# A nanobody against a STAS/SEC14 domain protein, variant by variant

The target was a STAS/SEC14 domain-containing protein from Betaproteobacteria, and the binder a 124-residue nanobody.

Target sequence: MSYTMLWEPKGVYKHFAGFLSFQEYARSQEEVLGDSRVDDIRYVINDLLDIEGYAVAPEQAEYAAAFNRASALSNPRIRIAYVTNDKRLALLVKVVGALSAYELRVFPSLAEARSWACEGSSA

Starting design: QVQLQESGGGLVQAGGSLRLSCAASEHFGRFWIMGWFRQAPGKEREFVAAIFSVGGITEYADSVKGRFTISRDNAKRTQYLQMSSLKPEDTAVYYCAASEEVIEPSDSEDYDYWGQGTQVTVSS

The predicted pose of the binder on its target:
Amino acid sequence: MSYTMLWEPKGVYKHFAGFLSFQEYARSQEEVLGDSRVDDIRYVINDLLDIEGYAVAPEQAEYAAAFNRASALSNPRIRIAYVTNDKRLALLVKVVGALSAYELRVFPSLAEARSWACEGSSA
Amino acid sequence: QVQLQESGGGLVQAGGSLRLSCAASEHFGRFWIMGWFRQAPGKEREFVAAIFSVGGITEYADSVKGRFTISRDNAKRTQYLQMSSLKPEDTAVYYCAASEEVIEPSDSEDYDYWGQGTQVTVSS
């Protein structure tokens, strides 16, 4: 297991460590979308500060973007944050994010990510 | 070695057009980004344009913006640089480049694969 998941009152926090495969990332998405609490959340935070590596092929990214567009039809208000200081990973997230229907951003720190993600949770 | 093959260079009058092609074989589907760089005699190699394989996102150097268009044809495993409104300042050897990783498009040092280059000469 390369990630842990914490359900919060208005969101989900995921912490990834070690080598992050596309399959493990996709599994983490399915876990959130398959949980009955998904209608109650307004954000997902992917904390990538502790990963040691990653690999995503272009065809995997295209598949993930199509999946995100389909799921956003049901849950369009969820904000997705990624936390990383890796410049290439941040660029990858931005490229894939441009294909997604979700509001999706990259931040260098968890504090900044939470500030933005929780902003969208106001009642 | 070299897995990228440029073509379409030549001599053209100012104001004219050329289309450069960069053919890639079995590696094409693994490229996250393909791009073009150029180098005039006595000058450093400079970024021209790039295209990401996902989303069709493009980037251009300011000097060519509005005049050049980069595109991909996945079925032919080829990328193209359509050059219009050519100027004598566009005279250079043009190099196709590619990376299997997501990189900053203008950072030539990060590209994994390079073609041999094709000469473009724009006469006044």

Numbering runs sequentially along each chain, not by an antibody scheme. All structures and outcomes here are model predictions, plausible but never checked by experiment.

The starting design sat on a largely helical patch. In CDR1, Trp32 lay against target Val56, Ala57, Pro58, Ala61 and Leu92, and hydrogen-bonded to the Val56 backbone. In CDR2, Phe52 and Ile57 met target Val95, while Val54 touched Pro58, Glu62 and Leu99. In CDR3, Val102 covered target Leu91 and Leu92, Ile103 leaned on Arg88, and Glu101 and Asp110 formed salt bridges with that arginine.

Each variant was built on the best design so far, the incumbent. All mutations were in the binder.

## 1. Positions 52, 54 and 101

With Phe52 to Leu, Val54 to Tyr and Glu101 to Pro, predicted binding weakened sharply. The model could not place the binder reliably. Proline removed a charge facing target Arg88, but both CDR2 packing residues changed too, so no single cause emerged.

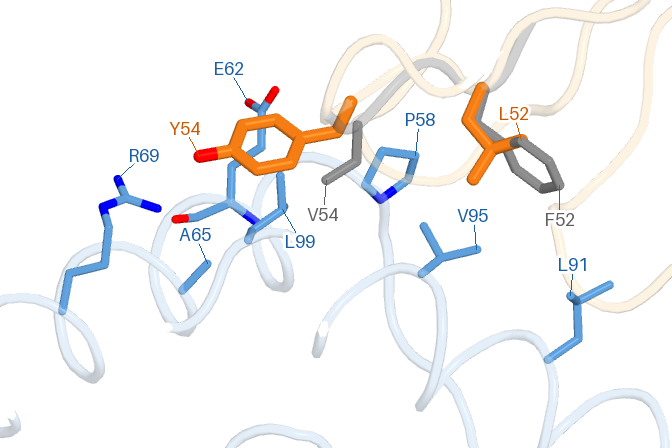
Val54 to Tyr and Phe52 to Leu, overlaid on the earlier pose near target Pro58, Glu62, Val95 and Leu99, with old side chains gray, new ones orange and target residues blue. Only one of the repeated predictions is pictured each time, with dashes for its possible hydrogen bonds; the text follows the consensus of the predictions, so the two can differ.

## 2. Positions 52, 101 and 110

Phe52 to Ile, Glu101 to Ile and Asp110 to Asn, versus the incumbent: predicted to be much weaker. No dependable pose appeared. Losing both acids beside target Arg88, along with the ring on Val95, may have removed too much support.

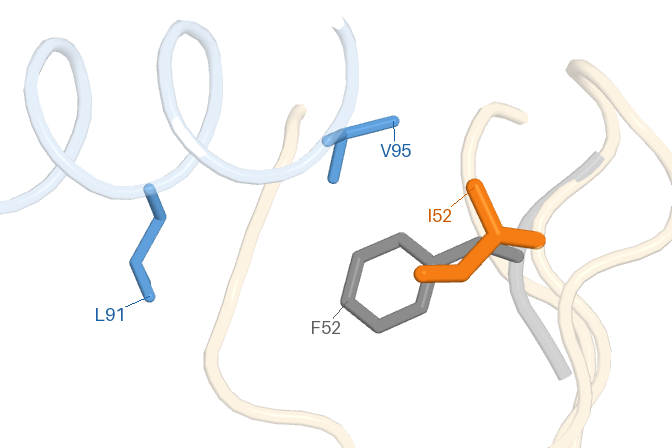
Phe52 to Ile beside target Leu91 and Val95.

## 3. Positions 29, 53 and 110

Assessed with Gly29 to Ala, Ser53 to Gly and Asp110 to Asn, the binder underperformed the incumbent in the model. Positions 29 and 53 still only grazed the target. Neutral Asn110 made a hydrogen bond to target Arg88 in place of the salt bridge, a plausible cost.

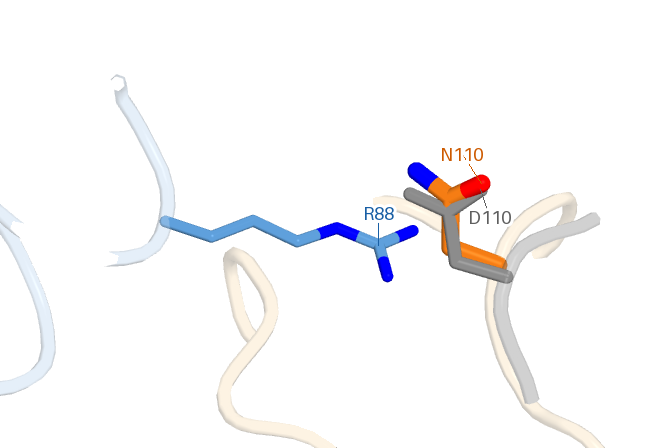
Asp110 to Asn beside target Arg88.

## 4. Positions 53, 54 and 103

For Ser53 to Arg, Val54 to Ile and Ile103 to Pro, expected binding was far weaker than the incumbent's. The pose was uncertain. Arginine might have crowded the edge near target Pro58, and proline might have bent CDR3 where Ile103 had rested on Arg88.

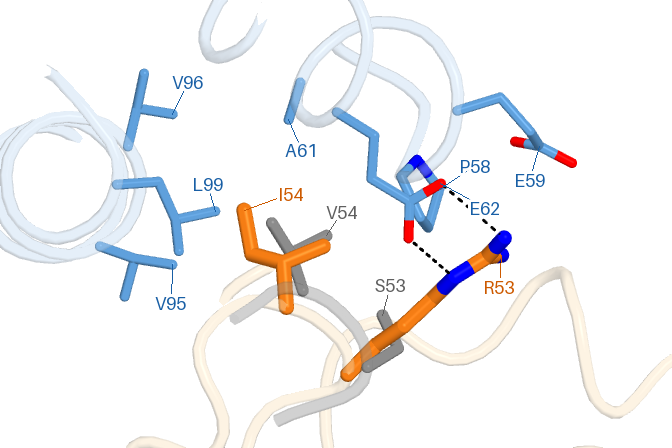
Val54 to Ile and Ser53 to Arg near target Pro58, Glu62 and Leu99.

## 5. Positions 55 and 110

With Gly55 to Pro and Asp110 to Ser, predicted binding weakened. Pro55 settled against target Leu99, which glycine had only brushed, and Trp32 reached Val96. However, Ser110 offered target Arg88 only a hydrogen bond, and Ile103 lost contact with it. Those losses apparently outweighed the extra packing.

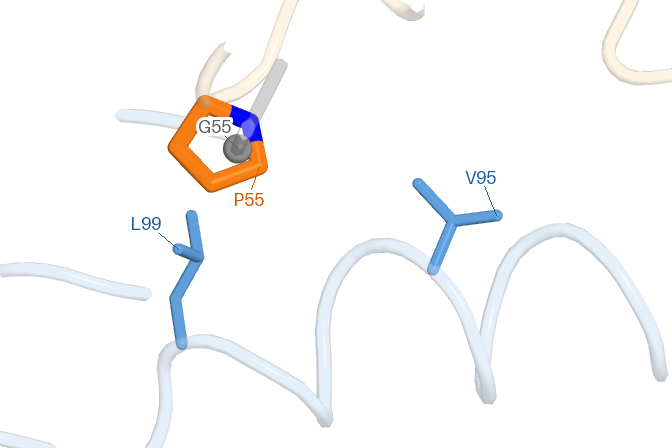
Gly55 to Pro beside target Val95 and Leu99.

## 6. Positions 32, 54 and 101

Trp32 to Phe, Val54 to Ile and Glu101 to Gly, versus the incumbent: predicted to be stronger. Phe32 kept tryptophan's packing partners without its hydrogen bond, and the larger Ile54 added target Val95. Gly101 gave up its salt bridge, but binder Asp112 formed one with target Arg88, while Asp110 switched to a backbone hydrogen bond. Fuller packing and this rearrangement may both have helped. All three mutations were carried forward.

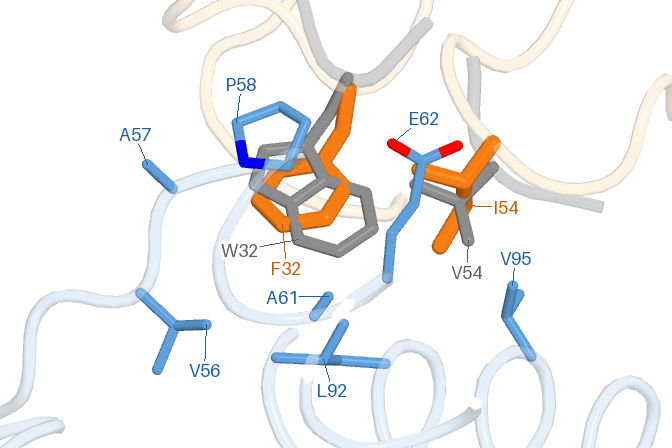
Trp32 to Phe and Val54 to Ile among target Val56, Pro58, Leu92 and Val95.

## 7. Positions 54 and 99

Assessed with Ile54 to Tyr and Ser99 to Gln, the binder fell far below the incumbent in the model. No trustworthy placement emerged. As in variant 1, tyrosine's hydroxyl may have suited the greasy surface at target Val95 and Leu99 poorly, though Gln99 near Arg88 could also have been responsible.

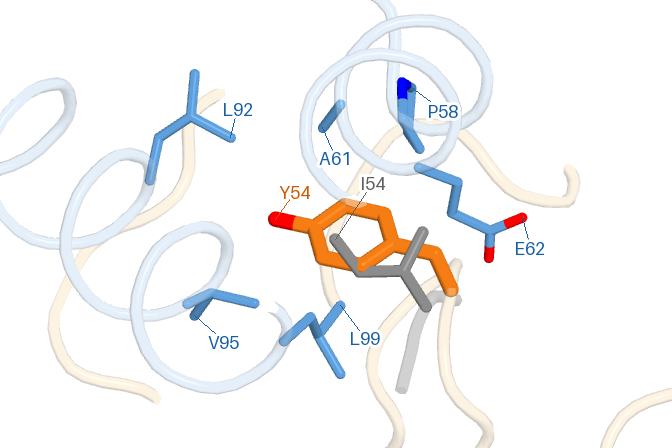
Ile54 to Tyr near target Glu62, Val95 and Leu99.

## 8. Positions 30, 99 and 110

For Arg30 to Tyr, Ser99 to Tyr and Asp110 to Glu, expected binding was much weaker than the incumbent's. The model found no convincing arrangement. Two large rings replaced residues that had only skimmed target Pro58 and Arg88, and may not have fitted.

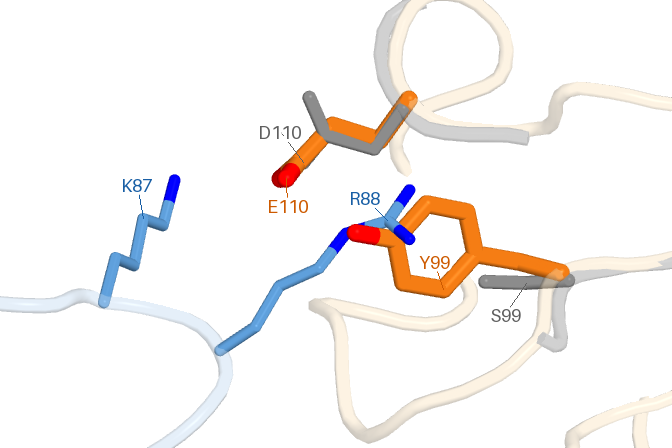
Asp110 to Glu and Ser99 to Tyr, overlaid on the earlier pose near target Lys87 and Arg88.

## 9. Positions 99 and 110

With Ser99 to Glu and Asp110 to Glu, predicted binding weakened. Both glutamates formed salt bridges with target Arg88, and position 110 kept its backbone hydrogen bond, but binder Asp112 lost its bridge. The acids may have competed for one arginine, making placement more important than total charge.

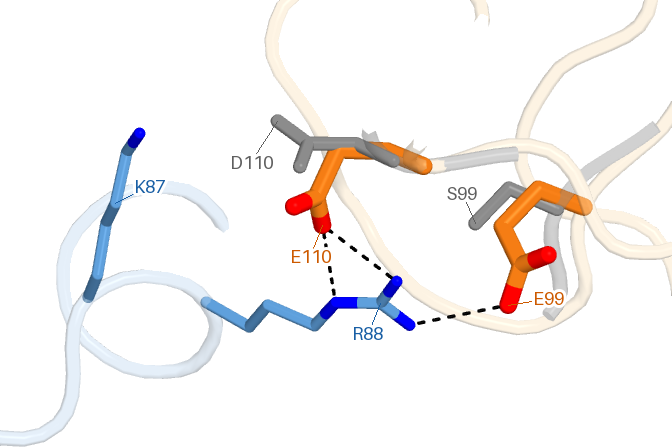
Asp110 to Glu and Ser99 to Glu beside target Lys87 and Arg88.

## 10. Positions 29, 53 and 54

Gly29 to Ala, Ser53 to Arg and Ile54 to Val, versus the incumbent: predicted to be far weaker. The binder had no reliable placement. Ala29 and Val54 had each appeared in well-placed designs, so suspicion fell on bulky Arg53, shared with variant 4, where serine now nestled against target Pro58.

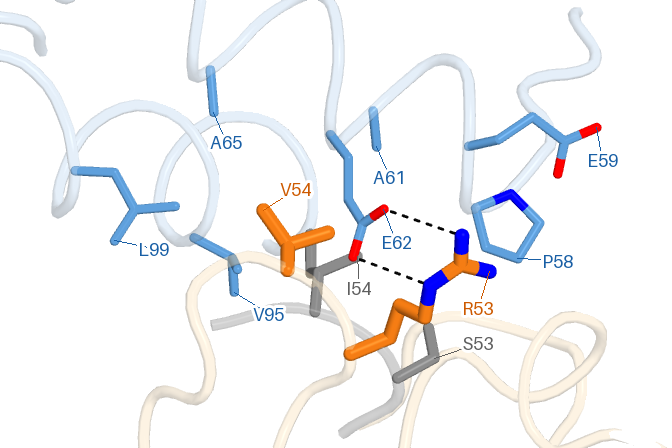
Ile54 to Val and Ser53 to Arg near target Pro58, Glu62 and Val95.

## 11. Positions 101 and 104

Assessed with Gly101 to Glu and Glu104 to Arg, the binder greatly underperformed the incumbent in the model. Its pose was unresolved. Glu104 had scarcely reached target Leu91, and Glu101 had paired with Arg88 in the starting design, so the contacts offered little explanation.

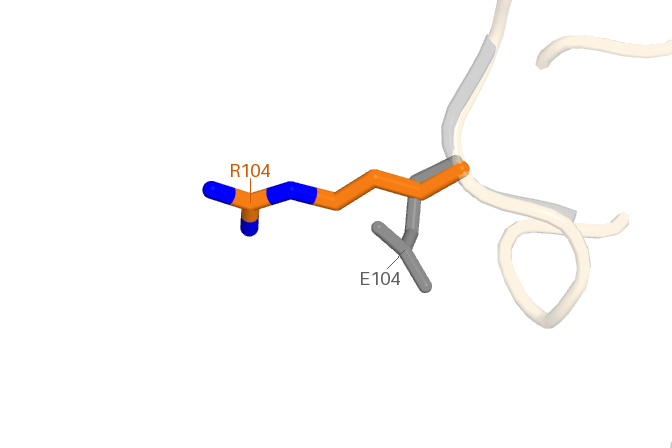
Glu104 to Arg, overlaid on the earlier pose, with no target residue close enough to draw.

## 12. Positions 29 and 99

For Gly29 to Trp and Ser99 to Asp, expected binding was far weaker than the incumbent's. No credible complex emerged. Tryptophan may have disturbed CDR1 near target Pro58, or another acid may have upset the arrangement around Arg88.

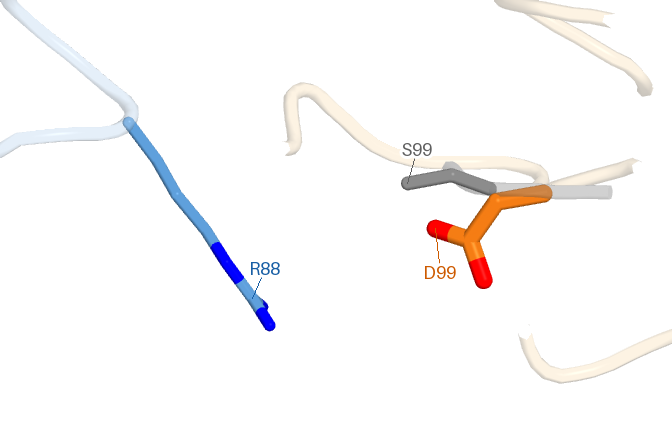
Ser99 to Asp beside target Arg88.

## 13. Positions 32, 102 and 104

With Phe32 to Trp, Val102 to Phe and Glu104 to Ser, predicted binding weakened greatly. The model could not settle on a pose. Trp32 had fitted originally, but positions 32 and 102 both touched target Leu92, and enlarging them together may have overfilled that space.

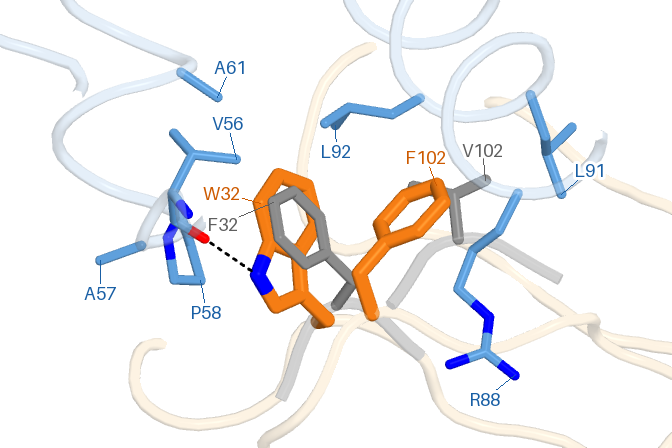
Phe32 to Trp and Val102 to Phe around target Pro58, Leu91 and Leu92.

## 14. Positions 30, 31 and 110

Arg30 to Gln, Phe31 to Pro and Asp110 to Tyr, versus the incumbent: predicted to be much weaker. The placement was unreliable. Proline could have distorted CDR1 beside target Pro58, while tyrosine removed an acid near Arg88.

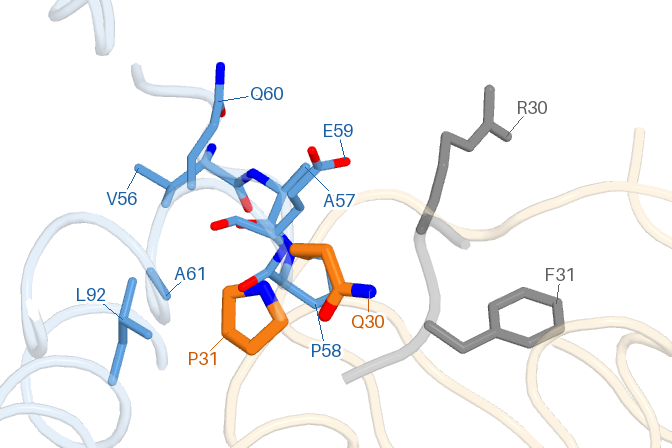
Phe31 to Pro and Arg30 to Gln, overlaid on the earlier pose near target Ala57, Pro58 and Glu59.

## 15. Positions 53 and 112

Assessed with Ser53 to Gly and Asp112 to Tyr, the binder trailed the incumbent badly in the model. No firm pose was found. Glycine removed the side chain against target Pro58, but had allowed a pose in variant 3, making the loss of Asp112's bridge to Arg88 the likelier cause.

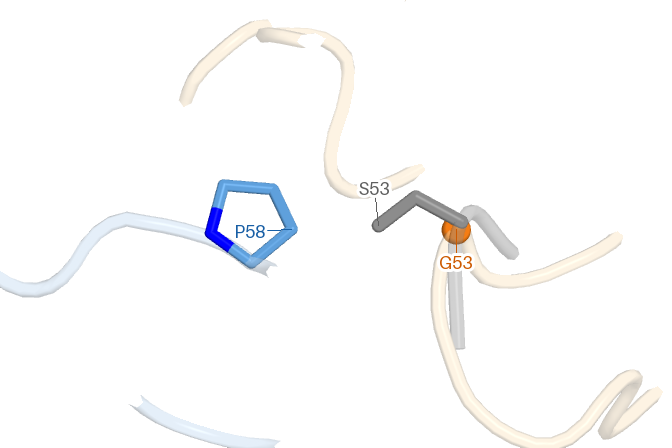
Ser53 to Gly beside target Pro58.

## 16. Positions 30 and 54

For Arg30 to His and Ile54 to Phe, expected binding was stronger than the incumbent's. His30, like arginine, only grazed target Pro58. Phe54 left Pro58, kept Glu62, Val95 and Leu99, and gained Ala61 and Leu92. Binder Phe32 ceded Ala61, and the Gly55 backbone gained a hydrogen bond to target Glu62. The nonpolar ring probably filled the site better, though it was not tested alone. Both mutations were carried forward.

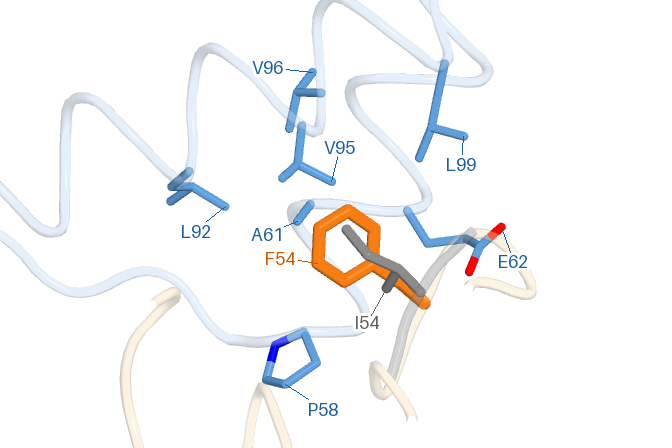
Ile54 to Phe among target Ala61, Glu62, Leu92, Val95 and Leu99.

## 17. Positions 54 and 102

With Phe54 to Val and Val102 to Pro, predicted binding weakened sharply. The pose became uncertain. Valine presumably could not match the ring's reach, and proline may have disrupted CDR3's packing on target Leu91 and Leu92.

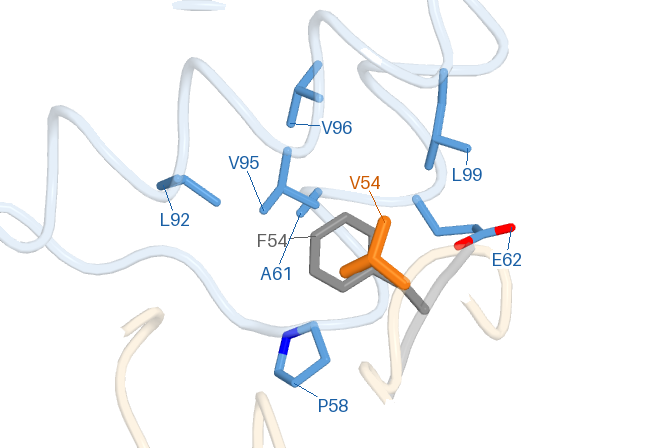
Phe54 to Val near target Ala61, Leu92, Val95 and Leu99.

## What this target wants from a binder

Variant 16 was the best design, carrying Arg30 to His, Trp32 to Phe, Val54 to Phe and Glu101 to Gly. It was predicted to bind far better than the start, with moderate confidence in its interface.

Final design: QVQLQESGGGLVQAGGSLRLSCAASEHFGHFFIMGWFRQAPGKEREFVAAIFSFGGITEYADSVKGRFTISRDNAKRTQYLQMSSLKPEDTAVYYCAASEGVIEPSDSEDYDYWGQGTQVTVSS

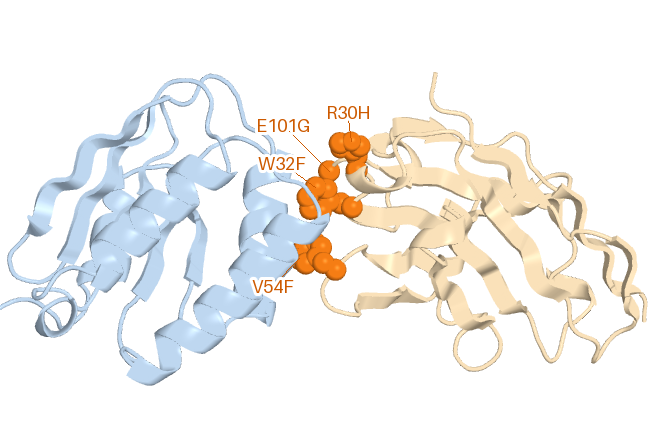
The whole final complex, with the target pale blue, the binder pale orange and side chains that differ from the start as orange spheres.

The predictions favored nonpolar packing across the center. Binder Phe32 covered target Val56, Ala57, Pro58 and Leu92, while Phe54 spanned Ala61, Glu62, Leu92, Val95 and Leu99. Phe52 on target Val95, compact Val102 on Leu91 and Leu92, and Ile103 on Arg88 completed that surface. Small residues flanked Phe54, with Ser53 against target Pro58 and the Gly55 backbone bonded to Glu62.

At the basic edge, the predictions favored well-placed aspartates. Binder Asp112 paired with target Arg88, and in the final design Asp110 bridged to Lys87 while keeping its backbone hydrogen bond with Arg88.

They disfavored variants that neutralized those acids, replaced binder Ser99, put arginine at 53 or tyrosine at 54, or introduced prolines into the loops. Because every variant combined mutations, these preferences remained inferences about individual positions.